# Side-Chain Replacements in a Minibinder Against Prephenate Dehydrogenase

The target was prephenate dehydrogenase, an enzyme of tyrosine biosynthesis, although the chain used here may represent only one domain.

Target sequence: MQAIIEKLNENLKVVYRQALDADKKLDELQQQGHGKFASLFTKDAGFGFEAKRFKPYVLDVAADVDALSKSEQLDEEQLKKTVFKLQQLLQLLATFK

The site was a largely helical surface on which aliphatic side chains lay among amides and charged groups. A 94-residue minibinder approached it with two helices and their connecting loop.

Starting binder sequence: SQEEINAAAARRDRDARDYVRSLKNYIIAIKMALRIVKFIIRMLEGKGRHKLANEFKQMYKEDMRLLARVKRQLEEAKVEAEEAAAPAKALGLN

Modelled complex:
Amino acid sequence: MQAIIEKLNENLKVVYRQALDADKKLDELQQQGHGKFASLFTKDAGFGFEAKRFKPYVLDVAADVDALSKSEQLDEEQLKKTVFKLQQLLQLLATFK
Amino acid sequence: SQEEINAAAARRDRDARDYVRSLKNYIIAIKMALRIVKFIIRMLEGKGRHKLANEFKQMYKEDMRLLARVKRQLEEAKVEAEEAAAPAKALGLN
């Protein structure tokens, strides 16, 4: 379990930097008058909210990983959901490079 | 007008190159996700958690199907980029 948590946190550090860079680009586009953005994810991605920037989604996954690290028993459904959400972030952030 | 033709050719060439780059980045992200899932499968099997490991194997298989699909899209995008580059080169735009 601890090895899995460490792996997820390693990837979250990368994702967080990418999210900050992507959110900068989104801010620039909004300033140029391109301010009508759809939410970044649909409900199919497994997030319980909608946002037009990446940082809230990264913080949500980080909270999931923190909760997993503090649980005495492996929450199997939460682990699957957390990994799925991280994959969705990785894939979407790739379009903003 | 010739100006409109040049602008359209330049736009097509630029958009085709940008799309190829985007697909390459997407493939890198899918491969990163595959590595994460494979690591988790290995850890779970080492702990005897075979039922949970099998659920992640299904996620891995879905990601592999996505990877194959995006690789096909990349090959098609490369053909379009080659086709878009020729008119732009003939017009001196690249």

Every structure and binding outcome described here was predicted by computation, not measured. Each mutant was made from, and compared with, the best design up to that point, called the baseline. All replacements were in the binder.

## M59L

Met59, in the binder's second helix, rested against the target's Gln87. M59L left the binder weaker in the prediction, and the starting design was kept. The mutant had no reliable docked pose. Shorter, branched leucine may have fitted this particular arrangement less well than flexible methionine.

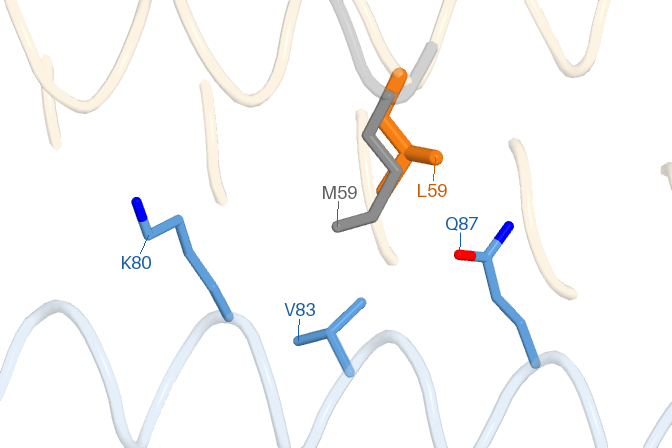
M59L beside the target's Lys80, Val83 and Gln87, with the old side chain gray, the new one orange and target residues blue. Here and below, any dashes link polar atoms that lie close in one sampled model; the text goes by what most predictions agree on, which may be fewer bonds.

## L44A

Leu44, in the binder's first helix, only grazed the target's Ile4 and Leu74. By the model's reckoning, the L44A mutant bound about as well as the baseline, which was retained. Alanine made no persistent contact, and the binder's Ile40 and Leu52 lost their packing on the target's Val83 and Lys80, respectively. The leucine apparently contributed little.

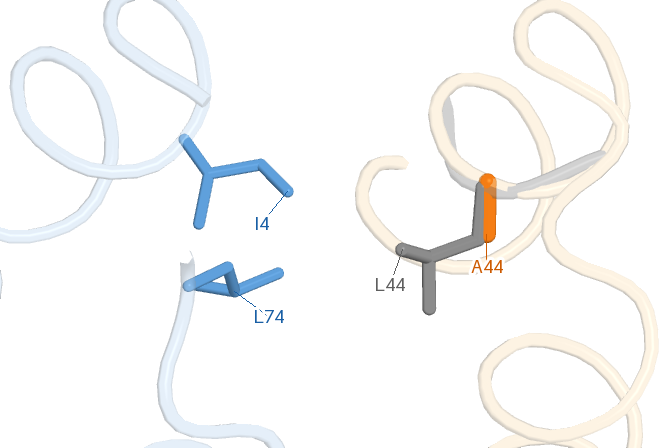
L44A with the target's Ile4 and Leu74.

## V37E+E55K

The binder's Val37 brushed the target's Val83 and Gln87, while its Glu55 formed a salt bridge with the target's Lys80 and lay near the like-charged Glu77. One would expect the V37E+E55K mutant to bind far more weakly than the baseline, and it was discarded. No dependable pose emerged. A carboxylate beside the target's valine and a positive charge facing its lysine were both plausible liabilities, but their effects could not be separated.

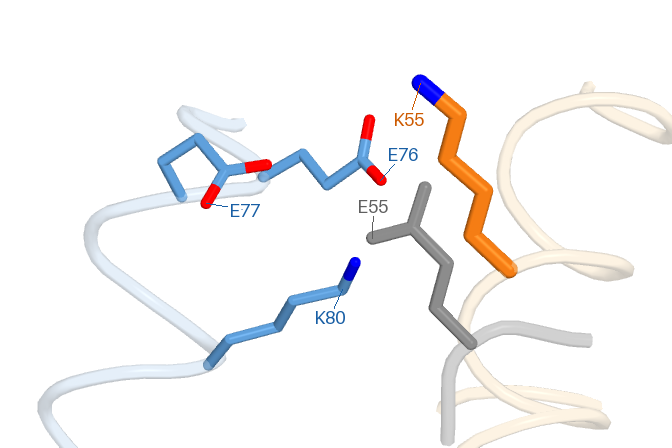
E55K with the target's Glu76, Glu77 and Lys80.

## L52R

The binder's Leu52, in the second helix, lay against the target's Glu76 and Lys80. L52R greatly impaired predicted binding and was not kept. The model could not place this mutant with confidence. Glutamate and lysine have hydrocarbon stems beneath their charged tips, and leucine probably suited those stems better than a long, polar side chain did.

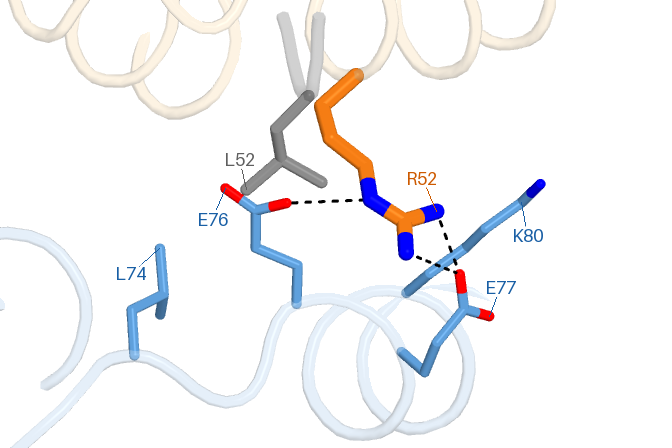
L52R with the target's Leu74, Glu76, Glu77 and Lys80.

## L44S

This replacement put a small polar residue in place of the binder's Leu44, which lightly touched the target's Ile4 and Leu74. On this prediction, L44S made binding no different, so the baseline stood. Serine found no lasting partner, and the same neighboring contacts disappeared as with alanine. Both results suggested a peripheral position in this pose.

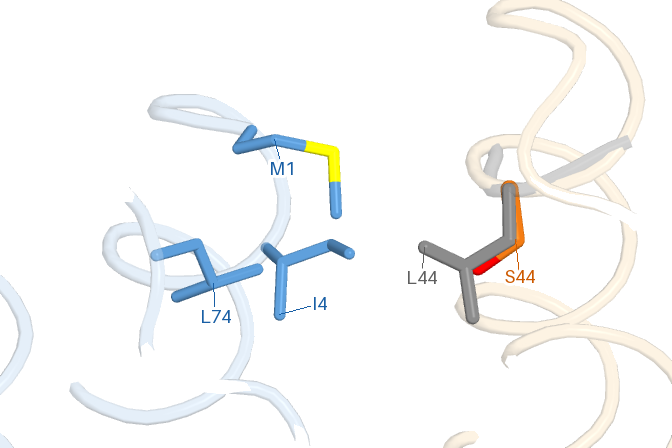
L44S with the target's Met1, Ile4 and Leu74.

## N25R+F39M

In the binder's first helix, Asn25 made glancing contact with the target's Ala94 and Lys97, and Phe39 covered the target's Ala3, Ile4 and Lys7. N25R+F39M left the binder much stronger in the model, and this mutant became the baseline.

The pose shifted. Arg25 lay against the target's Gln18, while Met39 kept the partners of the phenylalanine. The binder's Tyr19 reached the target's Lys97, its Ser22 gained a backbone hydrogen bond to Gln18, and its Tyr26 moved from the target's Gln91 to Leu93. The binder's Ala33 and Ile40 lost their packing on the target's Gln87 and Val83, respectively. Arginine's reach and methionine's flexibility may have allowed better seating, but neither replacement could be credited alone.

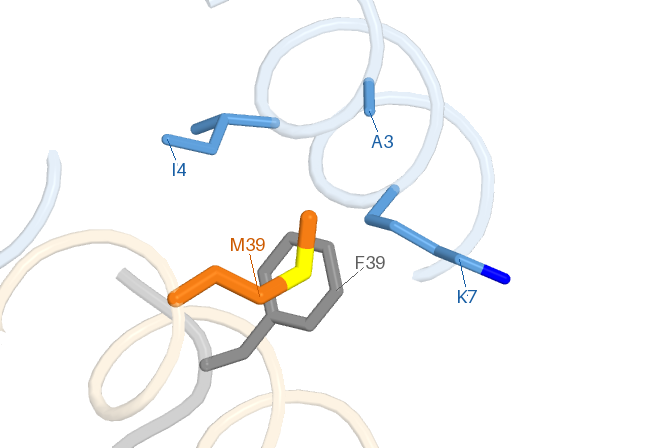
F39M with the target's Ala3, Ile4 and Lys7.

## D63L

Asp63, in the binder's second helix, touched and hydrogen-bonded to the target's Gln87. By the model's reckoning, the D63L mutant was a stronger binder, and it became the new baseline. Leucine still packed against Gln87 but could not hydrogen-bond through its side chain, and a backbone hydrogen bond from the binder's Met59 to that glutamine also vanished. Stripping water from a carboxylate is costly, so nonpolar contact may have been worth more here than the lost bonds.

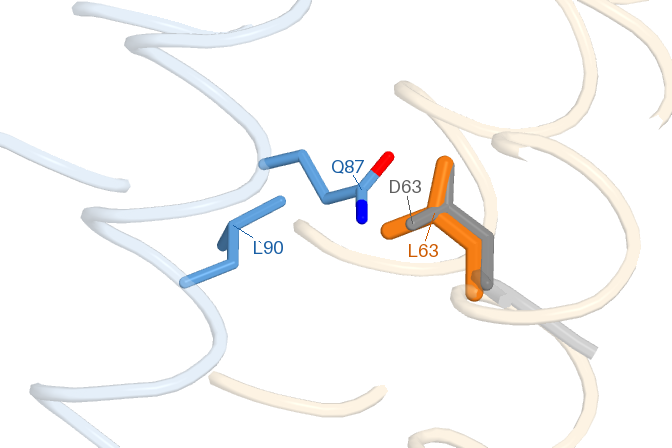
D63L with the target's Gln87 and Leu90.

## L23I+E62G

The binder's Leu23 had no consistent contact with the target, and its Glu62 just reached the target's Gln87 and Gln91. One would expect the L23I+E62G mutant to bind about as tightly as the baseline, and it was not adopted. Ile23 stayed clear of the target, Gly62 remained marginal, and the binder's Met59 regained its backbone hydrogen bond to the target's Gln87. Neither replaced side chain seemed to bear much of the load.

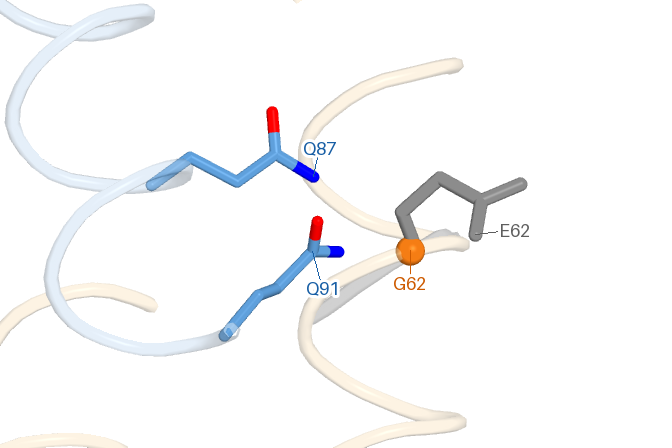
E62G with the target's Gln87 and Gln91.

## K47I+L52H

The binder's Lys47 formed a salt bridge with the target's Glu76, and its Leu52 packed against the target's Glu76 and Lys80. K47I+L52H impaired predicted binding and was set aside. Ile47 only skimmed the target's Leu74 and Glu76. His52 kept contact with Glu76 and hydrogen-bonded to the target's Glu77, but left Lys80. Farther away, the binder's Ser22 lost a hydrogen bond to the target's Gln18. The missing salt bridge, the greater polarity at position 52, or both may have been responsible.

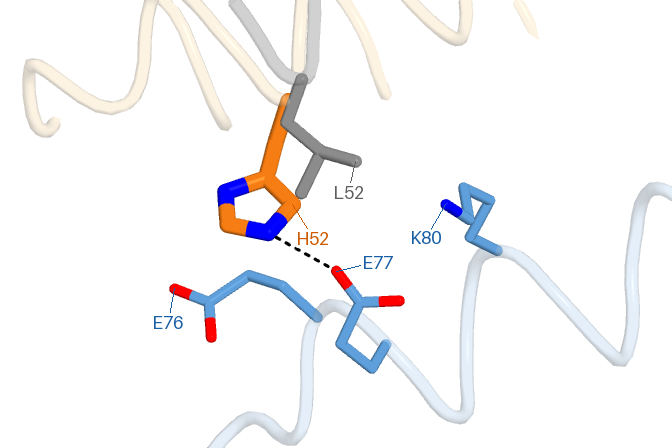
L52H with the target's Glu76, Glu77 and Lys80.

## L66E

Leu66, in the binder's second helix, lay across the target's Leu90 and Gln91. On this prediction, L66E made binding weaker, and the baseline was unchanged. Glutamate held on to Gln91 but lost Leu90. The binder's Met32 and Met43 gained contacts with the target's Val14 and Met1, respectively, while its Ala29 left Val14 and its Ser22 lost a hydrogen bond to the target's Gln18. A charged group was probably a poor substitute for leucine-to-leucine packing.

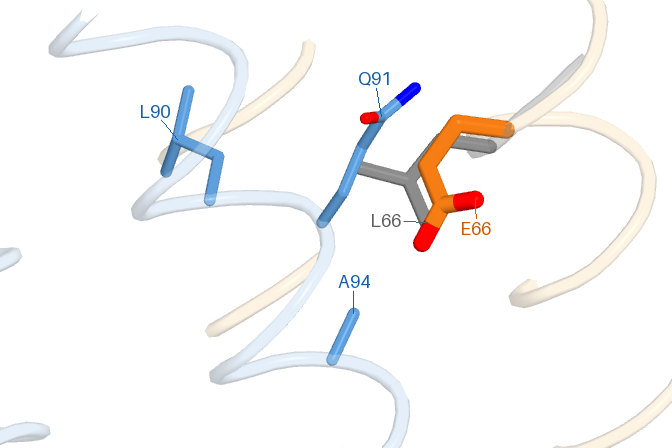
L66E with the target's Leu90, Gln91 and Ala94.

## I40W

Ile40, in the binder's first helix, sat against the target's Ile4 and Leu79. I40W left the binder far weaker by prediction and was rejected. No well-defined complex was obtained. Although tryptophan is also hydrophobic, its rigid indole was probably too large for the space between these aliphatic residues.

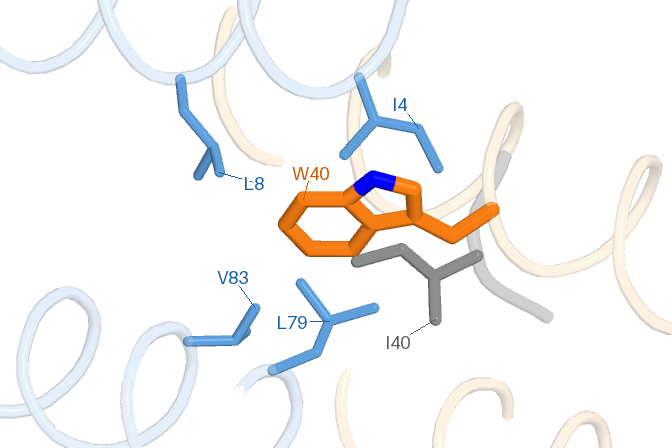
I40W with the target's Ile4, Leu8, Leu79 and Val83.

## F56Q

Phe56, in the binder's second helix, covered the target's Leu79, Lys80 and Val83. By the model's reckoning, the F56Q mutant was a much weaker binder than the baseline, which was retained. Glutamine scarcely reached Lys80 and Val83 and lost Leu79, while the binder's Ile36 came away from the target's Asn11. A slender polar side chain seemingly could not replace the ring's broad nonpolar surface.

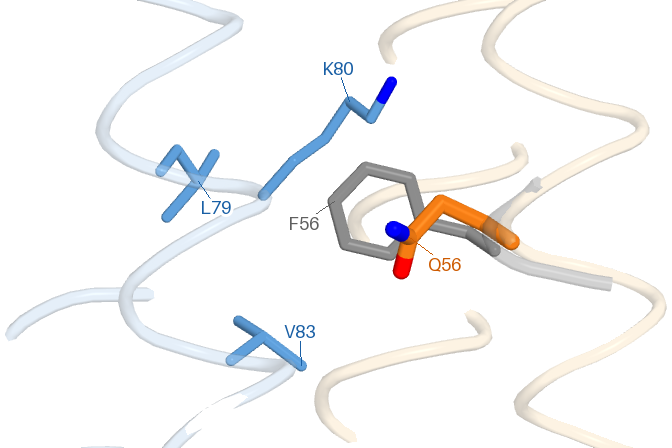
F56Q with the target's Leu79, Lys80 and Val83.

## M59L in the N25R+F39M+D63L background

The binder's Met59 now contacted the target's Lys80, Val83, Phe84 and Gln87. One would expect this M59L mutant to bind about as tightly as the baseline, and methionine was kept. Leucine packed only against Val83. The contacts did not explain why this reduction was tolerated when the same replacement had earlier been unfavorable; perhaps the rest of the interface now held the pose more securely.

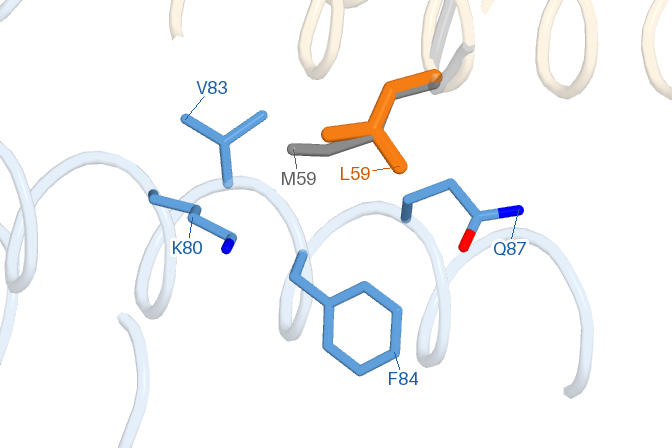
M59L with the target's Lys80, Val83, Phe84 and Gln87.

## Y26L

Tyr26, in the binder's first helix, packed against the target's Gln18, Leu93 and Ala94 and hydrogen-bonded to the backbone of Leu93. Y26L improved predicted binding and was carried forward as the baseline. Leucine gave up the hydrogen bond but kept the same packing partners. The binder's Arg25 and Met32 gained contact with the target's Val14, and its Ile30 with the target's Leu90. The smaller side chain may have let the helix settle closer.

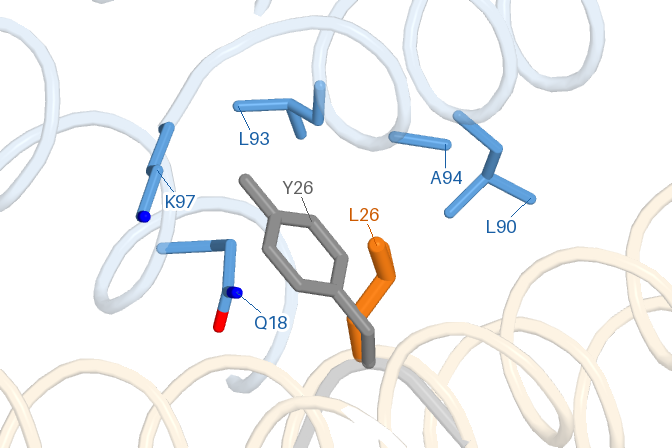
Y26L with the target's Gln18, Leu90, Leu93, Ala94 and Lys97.

## A33F

Ala33, in the binder's first helix, made only faint contact with the target's Asn11, Leu86 and Leu90. On this prediction, A33F made no appreciable difference to binding, and alanine stayed. The ring reached the target's Val83, Leu86, Gln87 and Leu90. However, the binder's Ile30 lost the target's Leu90, and its Leu44 and Lys47 lost their packing and salt bridge, respectively, with the target's Glu76. The local gain was apparently offset elsewhere.

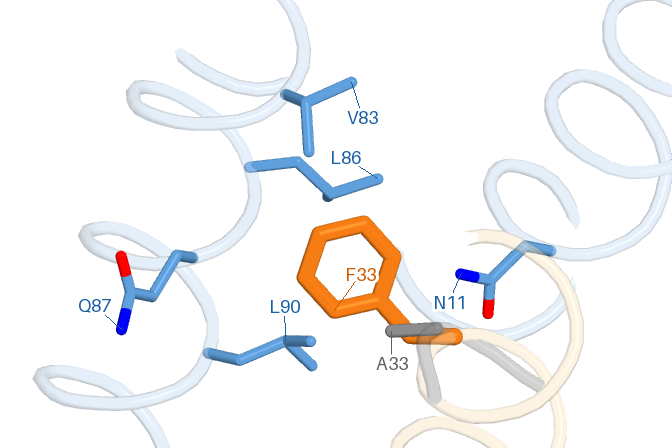
A33F with the target's Asn11, Val83, Leu86, Gln87 and Leu90.

## R25E

The binder's Arg25 lay along the target's Val14, Arg17 and Gln18, with a hydrogen bond to Gln18 and a salt bridge to Asp21. R25E left the binder about equally good in the model and was not adopted. Glutamate kept a hydrogen bond to Gln18 but placed a like charge near Asp21. The binder's Ser22, Leu23 and Leu26 gained contacts with the target's Lys97, while Ser22 and Leu26 lost interactions with Gln18. This rearrangement may have compensated, and the salt bridge appeared dispensable.

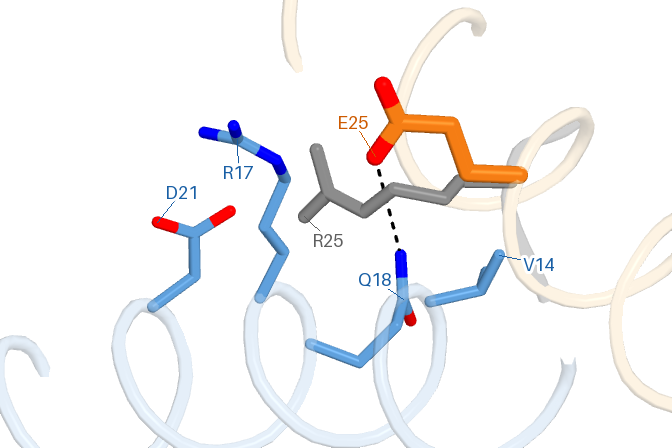
R25E with the target's Val14, Arg17, Gln18 and Asp21.

## E62R

In this baseline, the binder's Glu62 hydrogen-bonded to the target's Gln87. By the model's reckoning, the E62R mutant bound about as well, and the baseline stood. Arginine also hydrogen-bonded to Gln87 and packed against it, while the binder's Met59 lost that contact. An amide can both donate and accept hydrogen bonds, which may explain why either charge served, although the earlier glycine mutant suggested that little depended on this position.

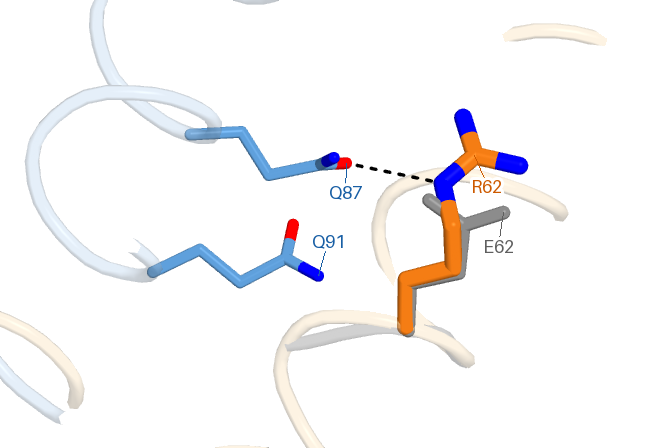
E62R with the target's Gln87 and Gln91.

## The resulting design

The best design carried N25R+Y26L+F39M+D63L. It was predicted to bind far better than the starting design, and its interface was modelled with confidence.

Final binder sequence: SQEEINAAAARRDRDARDYVRSLKRLIIAIKMALRIVKMIIRMLEGKGRHKLANEFKQMYKELMRLLARVKRQLEEAKVEAEEAAAPAKALGLN

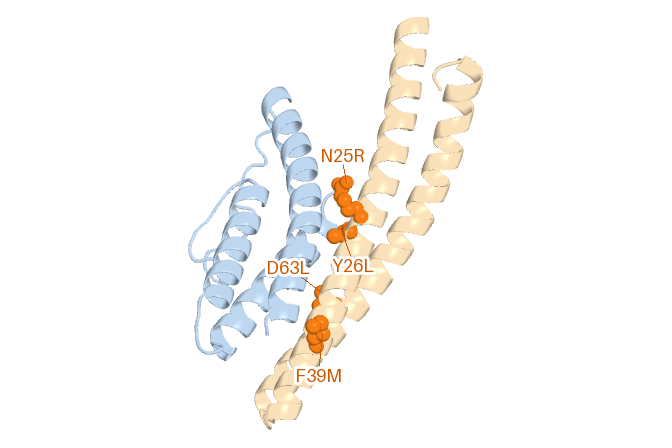
The whole final complex, with the target pale blue, the binder pale orange and side chains that differ from the start shown as orange spheres.

## What the target wants from a binder

The predictions favored a well-fitted nonpolar core: a medium aliphatic residue at binder position 40 against the target's Ile4 and Leu79, and phenylalanine at 56 over the target's Leu79, Lys80 and Val83. Leucine suited binder position 52 against the target's Glu76 and Lys80, 66 against Leu90, 63 against Gln87, and 26 against Gln18, Leu93 and Ala94. At the last two positions, it was preferred even at the cost of hydrogen bonds.

Arginine at binder position 25 and methionine at 39 were favored as a pair, although the positive charge later proved unnecessary. Methionine was the safer choice at 59. The binder's Lys47 and Arg49 complemented the target's Glu76, and its Glu55 complemented Lys80, but none of these salt bridges was tested alone. Binder positions 23, 33, 44 and 62 tolerated the replacements tried, without predicted gain.

The predictions argued against a bulky ring at binder position 40, against polar or charged replacements at 52, 56 and 66, and against combining an acid at 37 with a base at 55.